The starting design is a nanobody (VHH) directed at YedF, a sulfurtransferase-like selenium metabolism protein from a candidate division TA06 bacterium.

Target sequence: MVLGLFTRRSGEWRAERMNVGNVVFLNKDRIGHGEDELGKILMKAFLTNVLAVEPLPTHIAFMNSGVKLTVSGSEVLDILKEMEKKNVGLLVCGTCLDYFGIKDKLGVGKVSNQNEIVKTFIAASKVITV

Starting nanobody: QVQLQESGGGLVQAGGSLRLSCAASGNTFSLSTMGWYRQAPGKERELVASIARAGGANYADSVKGRFTISRDNAKNTVYLQMNSLKPEDTAVYYCAAAQFYSSGGYYYEEEYYPYWGQGTQVTVSS

Modelled complex:
Amino acid sequence: MVLGLFTRRSGEWRAERMNVGNVVFLNKDRIGHGEDELGKILMKAFLTNVLAVEPLPTHIAFMNSGVKLTVSGSEVLDILKEMEKKNVGLLVCGTCLDYFGIKDKLGVGKVSNQNEIVKTFIAASKVITV
Amino acid sequence: QVQLQESGGGLVQAGGSLRLSCAASGNTFSLSTMGWYRQAPGKERELVASIARAGGANYADSVKGRFTISRDNAKNTVYLQMNSLKPEDTAVYYCAAAQFYSSGGYYYEEEYYPYWGQGTQVTVSS
């Protein structure tokens, strides 16, 4: 089973679709090391293009300061909402939201945990991180 | 397995100031939000202030601008600086702490906090 959904046929395992394909992993609220302002500009540009370029990832996972992208006031909140409408699964680290005290401000996605996010990475075709 | 030890309560005149401290011991690596609750005679216990591990704070409307919560993560200690005290601030003040992974929910819910101190009395005389 694809960690959860494997079926067996003719002596080989077939992954039953858990609807996990390409996964984007965001562990920061900005791209790269260097200028913070540029890193935030690049993050918005990146997410705009993830929405525009097919195929869409099946999931985006957020950890550490990346969870700040998913809360009220985020400059990318509307972009992420549009992705959610297109059935991109948005998995937001609950521990991280608690650490920053922003769990009550979650504006998009669902509160997730390490077990769910790790399972998603393992089932992924590829994981893209910036 | 976190123990909370409060100090700093007492009797103070209206308009005065008081600073409460709460030291955490035991398994403190995974401490998340810490907070102060208070319970006045005949009233339900209410959240006064909370502070996330990263320092973000929340306050009850009745204390905004007068009380300041802070924390020192190296000492595993949370503080409540209480200025411009009023007789209605008279209560037993309780320190509360949550741990990562121990519960779902939100900082403003009592069930969010598995650990509690014994309480310290604050009395504000007119």

Residues are numbered sequentially along each chain, with no antibody numbering scheme. Nothing here has been tested at the bench: the structures and all effects on binding are computed predictions.

The nanobody sits on a mostly helical patch of the target, from Thr95 to Asp104. In CDR2, Arg53 and Ala54 lie against target Tyr99. From CDR3, Phe100 and Tyr101 meet target Thr95, Gly105 and Tyr106 meet Lys103, Tyr107 meets Asp104, and Tyr112 hydrogen bonds to Asp98. Both chains have a phenylalanine at position 100. Each mutant is made from the best design so far, the working design, and compared with it.

## Mutant 1: Y106L

Tyr106, in CDR3, rests against target Lys103 and Asp104. The calculation has no real preference between it and leucine, so the tyrosine stays. Leu106 touches the same two residues, which suggests that an aliphatic side chain can cover this spot as well as a ring.

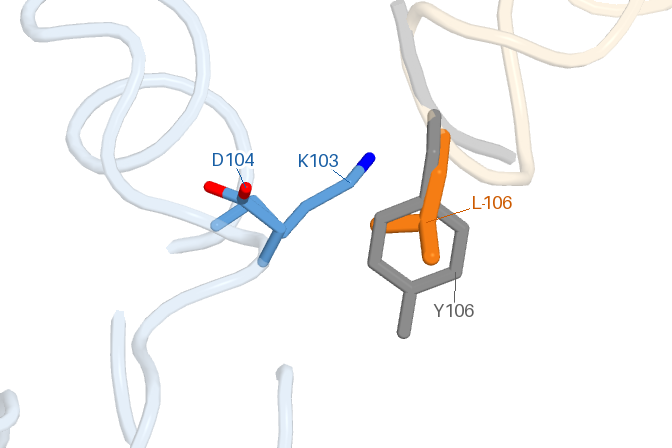
Y106L beside target Lys103 and Asp104, with the old side chain in gray, the new one in orange and target residues in blue. Each close-up shows one of several predicted models, with close polar atoms joined by dashes; a bond that most other predictions lack is treated as absent in the text.

## Mutant 2: A54P + F100Y + Y108R

Ala54 shares a backbone hydrogen bond with target Tyr99 and contacts target Phe100. The nanobody's Phe100 lies against target Thr95, Asp98 and Tyr99, while Tyr108 only grazes Asp104.

The combination is strongly disfavored by the calculation and is dropped. No reliable binding arrangement emerges. Proline lacks a backbone NH and might disrupt the bond at position 54, but the three mutations cannot be judged separately.

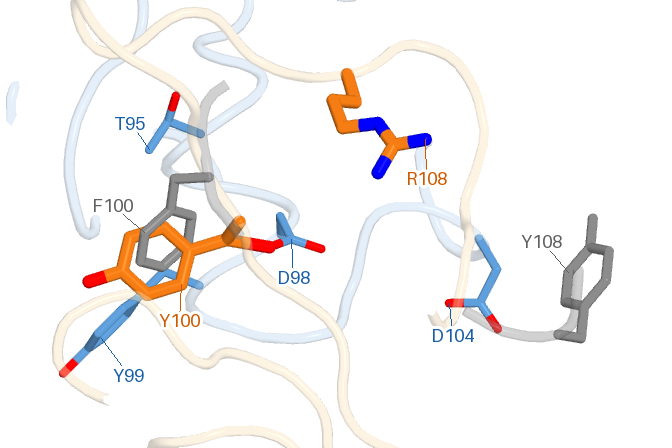
F100Y and Y108R with target Thr95, Asp98, Tyr99 and Asp104.

## Mutant 3: Y101P

Tyr101, in CDR3, leans on target Thr95. Proline here is favored by the calculation, and this mutant becomes the working design. Pro101 hardly reaches Thr95, but the neighboring Ser102 gains a hydrogen bond to target Asp98. Proline restricts the backbone, so it may hold the loop in a shape that presents the serine to the carboxylate.

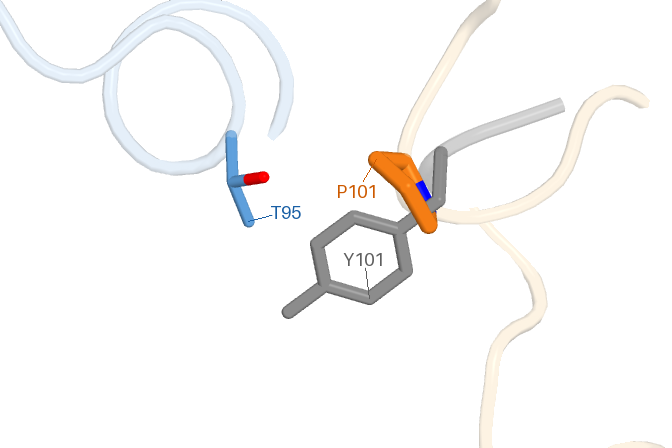
Y101P next to target Thr95.

## Mutant 4: P101S

Serine replaces the new proline, which just brushes target Thr95. The calculation disfavors this, and Pro101 is retained. Ser101 has no lasting contact with the target, and the bond from Ser102 to Asp98 disappears. Since both tyrosine and serine lack that bond, proline's backbone constraint is a likelier explanation than simply removing bulk.

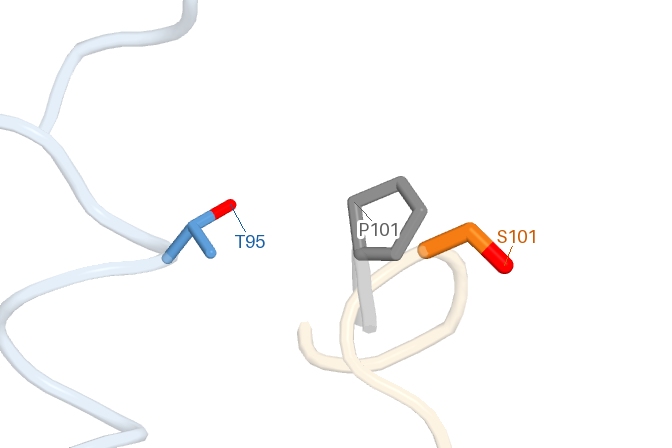
P101S near target Thr95.

## Mutant 5: Y106L

With Pro101 in place, Tyr106 still contacts target Lys103 and Asp104. Leucine is again neither favored nor disfavored, and the working design is unchanged. Both contacts survive, so the tyrosine hydroxyl seems to contribute little.

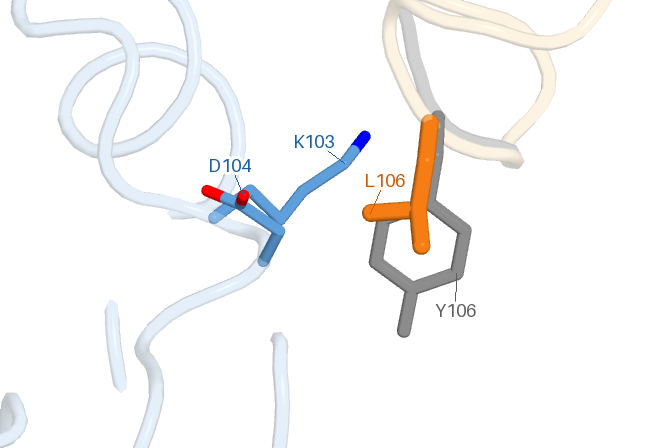
Y106L against target Lys103 and Asp104.

## Mutant 6: F100P

The nanobody's Phe100 spans target Thr95, Asp98 and Tyr99. Proline at this position is heavily disfavored by the calculation and is discarded. The nanobody can no longer be placed on the target with confidence. Proline probably covers too little of this helical surface, and two consecutive prolines may also distort CDR3.

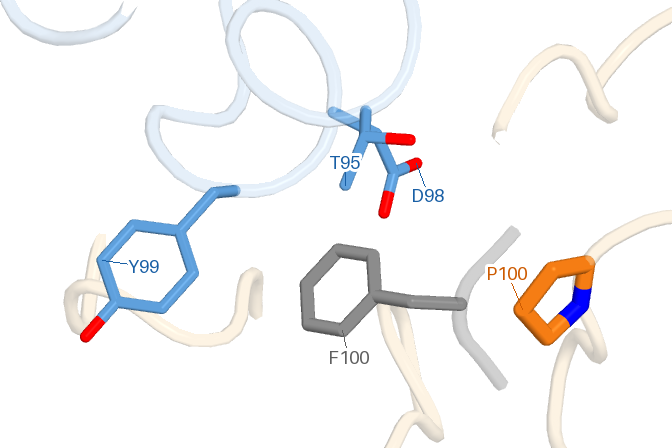
F100P with target Thr95, Asp98 and Tyr99.

## Mutant 7: G56A

Gly56, in CDR2, makes no consistent contact with the target. The calculation favors alanine, which joins Pro101 in the working design. Ala56 lightly touches target Phe100 and the loop residue Gly101. Its methyl group may fill a little space at the edge of the interface or steady CDR2, though such faint contacts do not settle the reason.

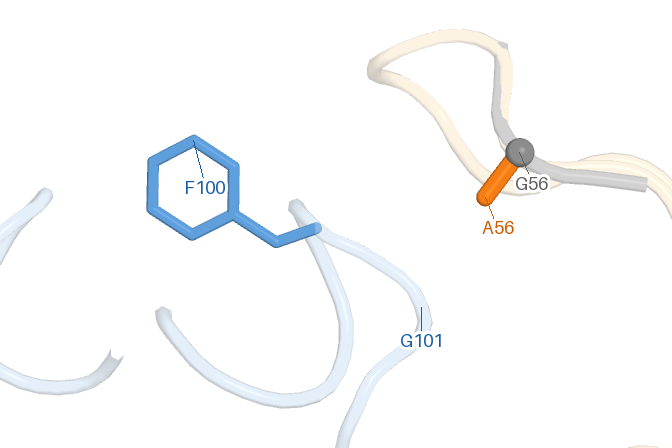
G56A beside target Phe100 and Gly101.

## Mutant 8: A54H

Ala54 sits against target Tyr99 and Phe100, with its backbone bonded to that of Tyr99. Histidine is disfavored by the calculation, so alanine remains. His54 keeps the hydrogen bond and both neighbors, leaving the result unexplained by the contacts. A larger, more polar side chain may fit less comfortably where the backbones come so close.

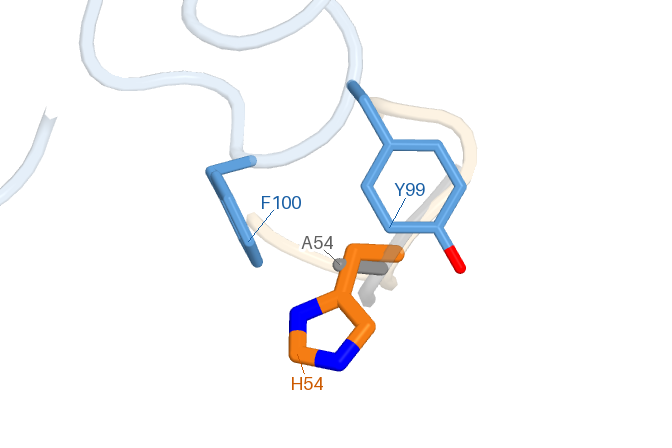
A54H with target Tyr99 and Phe100.

## Mutant 9: S102K

In the working design, Ser102 now hydrogen bonds to both Asp98 and Lys103 of the target. The calculation disfavors lysine, and the serine is kept. Lys102 loses both bonds and merely skims those residues. Although a positive charge could pair with Asp98, lysine is probably too long for the serine's geometry, and target Lys103 may repel it.

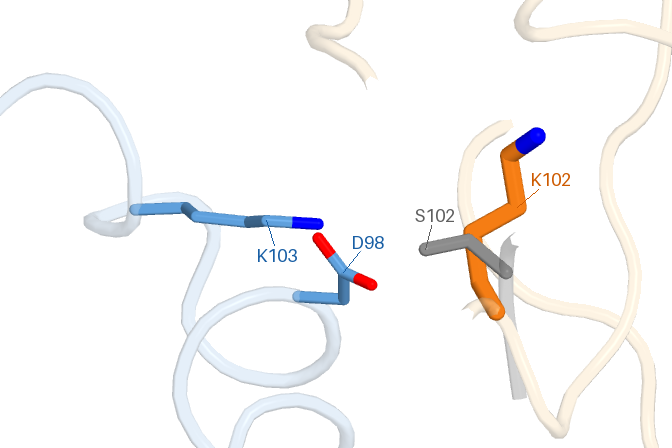
S102K near target Asp98 and Lys103.

## Mutant 10: A52T + G105L + Y112R

Ala52, in CDR2, lightly borders target residues Asp98 through Gly101. In CDR3, the backbone of Gly105 hydrogen bonds to target Lys103, and Tyr112 both lies against Asp98 and bonds to it.

This set is disfavored by a wide margin and goes no further. The model finds no dependable placement for it. Crowding at 52 or 105 and loss of the tyrosine's bond are all plausible causes, but none is isolated.

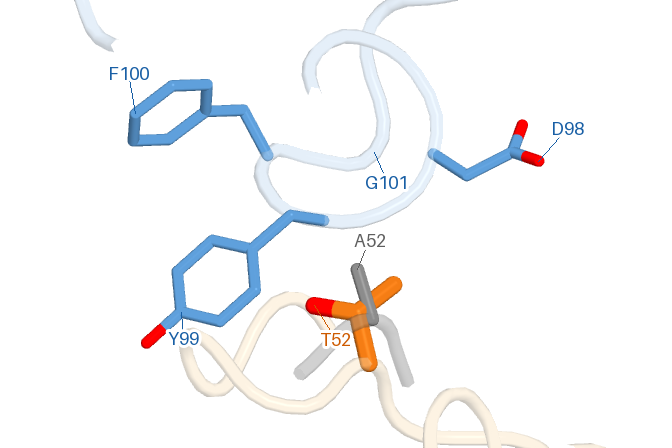
A52T facing target Asp98, Tyr99, Phe100 and Gly101.

## Mutant 11: Y106L

Tyr106, still against target Lys103 and Asp104, is replaced with both Pro101 and Ala56 present. The calculation is indifferent once more, and the mutation is not adopted. Leucine keeps the same partners, consistent with contact that depends on hydrocarbon surface more than on aromaticity.

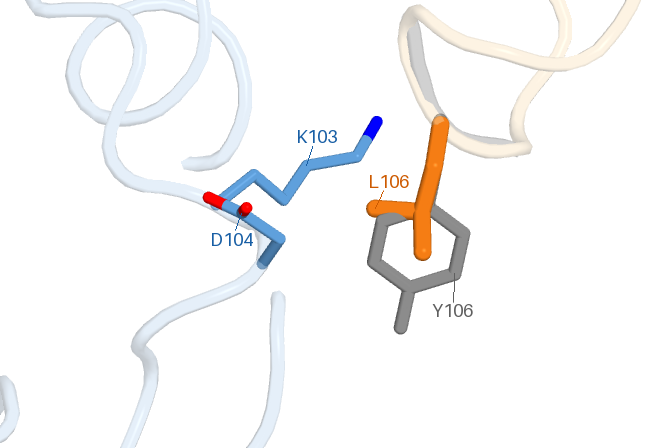
Y106L alongside target Lys103 and Asp104.

## Mutant 12: Y112T

Tyr112 rests on target Asp98 and hydrogen bonds to it. Threonine comes out disfavored, leaving Tyr112 in the working design. Thr112 has no stable contact with the target. It also carries a hydroxyl, but presumably holds it too close to the backbone to reach the carboxylate.

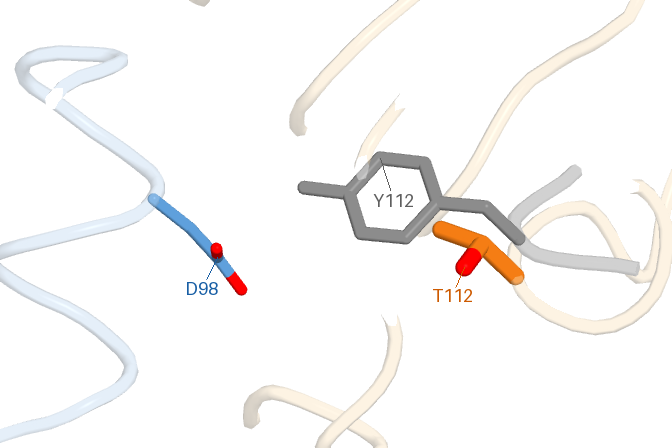
Y112T with target Asp98.

## Mutant 13: F100L

The nanobody's Phe100 covers target Thr95, Asp98 and Tyr99. Leucine is about neutral in the calculation, so phenylalanine stays. Leu100 loses the contact with Asp98 but holds Thr95 and Tyr99. Taken with the proline result, this suggests that the position needs a sizable hydrophobic side chain, which need not be aromatic.

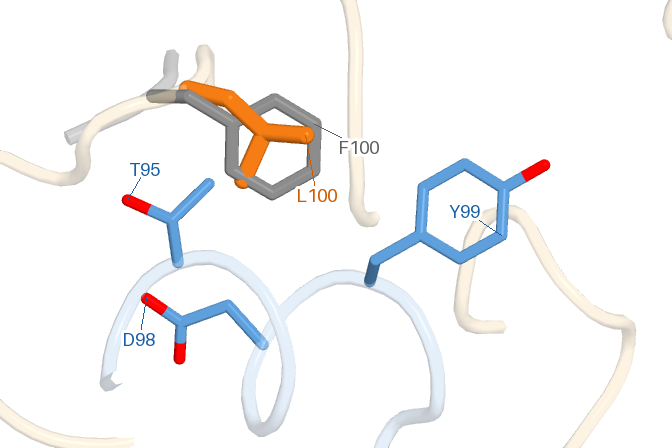
F100L against target Thr95, Asp98 and Tyr99.

## Mutant 14: R53Q

Arg53, in CDR2, lies along target Tyr99. The calculation disfavors glutamine, and arginine is retained. Gln53 still touches Tyr99, so the contacts offer no clear explanation. Arginine's longer, positively charged side chain may interact better with the aromatic ring.

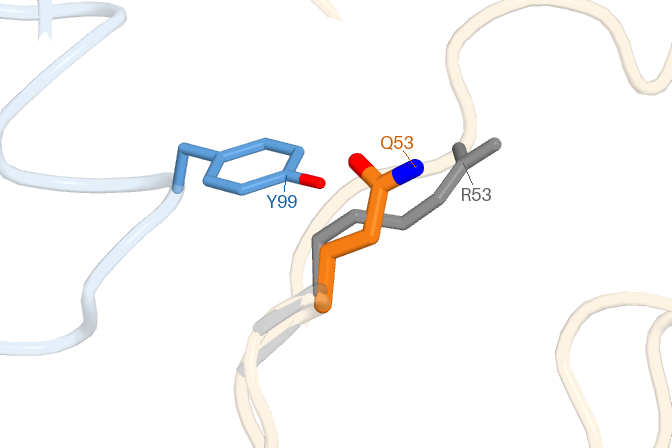
R53Q beside target Tyr99.

## Mutant 15: S32G + T33G + Y106L

Ser32 and Thr33, in CDR1, each make marginal contact with target Asp98, while Tyr106 rests against Lys103 and Asp104. Together the mutations are favored by the calculation, and all three are carried forward.

Neither glycine stays in contact with the target, and Leu106 keeps its usual partners. Elsewhere in CDR3, Tyr107 gains contact with target Gly101 and Tyr108 gains a hydrogen bond to Asp104. Trimming CDR1 may give CDR3 room to settle. Y106L alone makes no clear difference, so the gain probably involves one or both glycines, possibly in concert with the leucine.

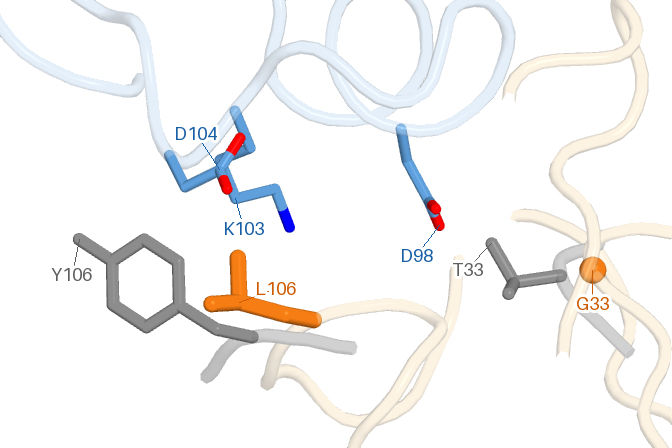
Y106L and T33G with target Asp98, Lys103 and Asp104.

## The final design

The best design overall carries S32G + T33G + G56A + Y101P + Y106L. The calculation favors it strongly over the starting nanobody, and its predicted interface is confident.

Final nanobody: QVQLQESGGGLVQAGGSLRLSCAASGNTFSLGGMGWYRQAPGKERELVASIARAGAANYADSVKGRFTISRDNAKNTVYLQMNSLKPEDTAVYYCAAAQFPSSGGLYYEEEYYPYWGQGTQVTVSS

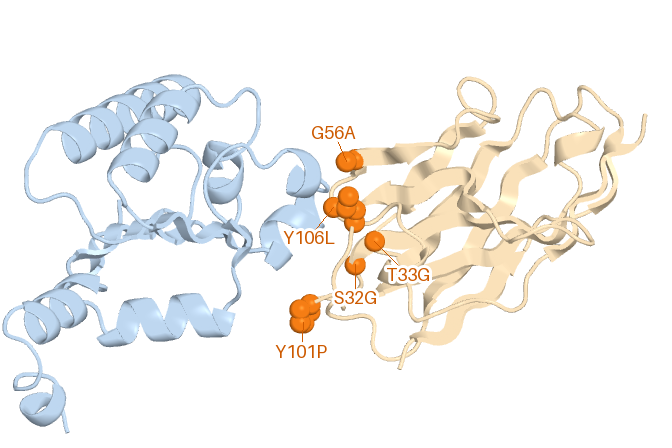
The whole final complex, with the target in pale blue, the nanobody in pale orange and side chains that differ from the start as orange spheres.

## What this target wants

Around target Tyr99, the predictions favor a close approach by CDR2, with arginine at 53 and a small alanine at 54. Both form backbone hydrogen bonds with Tyr99 in the final model, and alanine is preferred to glycine at nearby 56. Nanobody position 100 should cover target Thr95 and Tyr99 with a hydrophobic side chain, either phenylalanine or leucine.

Target Asp98 appears to want well-placed hydroxyls: a short serine at 102, apparently positioned by Pro101, and a far-reaching tyrosine at 112. Target Lys103 and Asp104 accept leucine or tyrosine at 106, with nanobody Tyr107 contacting Gly101 and Tyr108 bonding to Asp104. Glycines at 32 and 33 are favored as a pair alongside Leu106.

The predictions argue most strongly against proline at 100, and also against glutamine at 53, histidine at 54, serine at 101, lysine at 102 and threonine at 112. Both mutants that alter several CDR2 and CDR3 contacts at once lose their modelled fit, so the predictions favor preserving those contacts while adjusting the loop residues around them.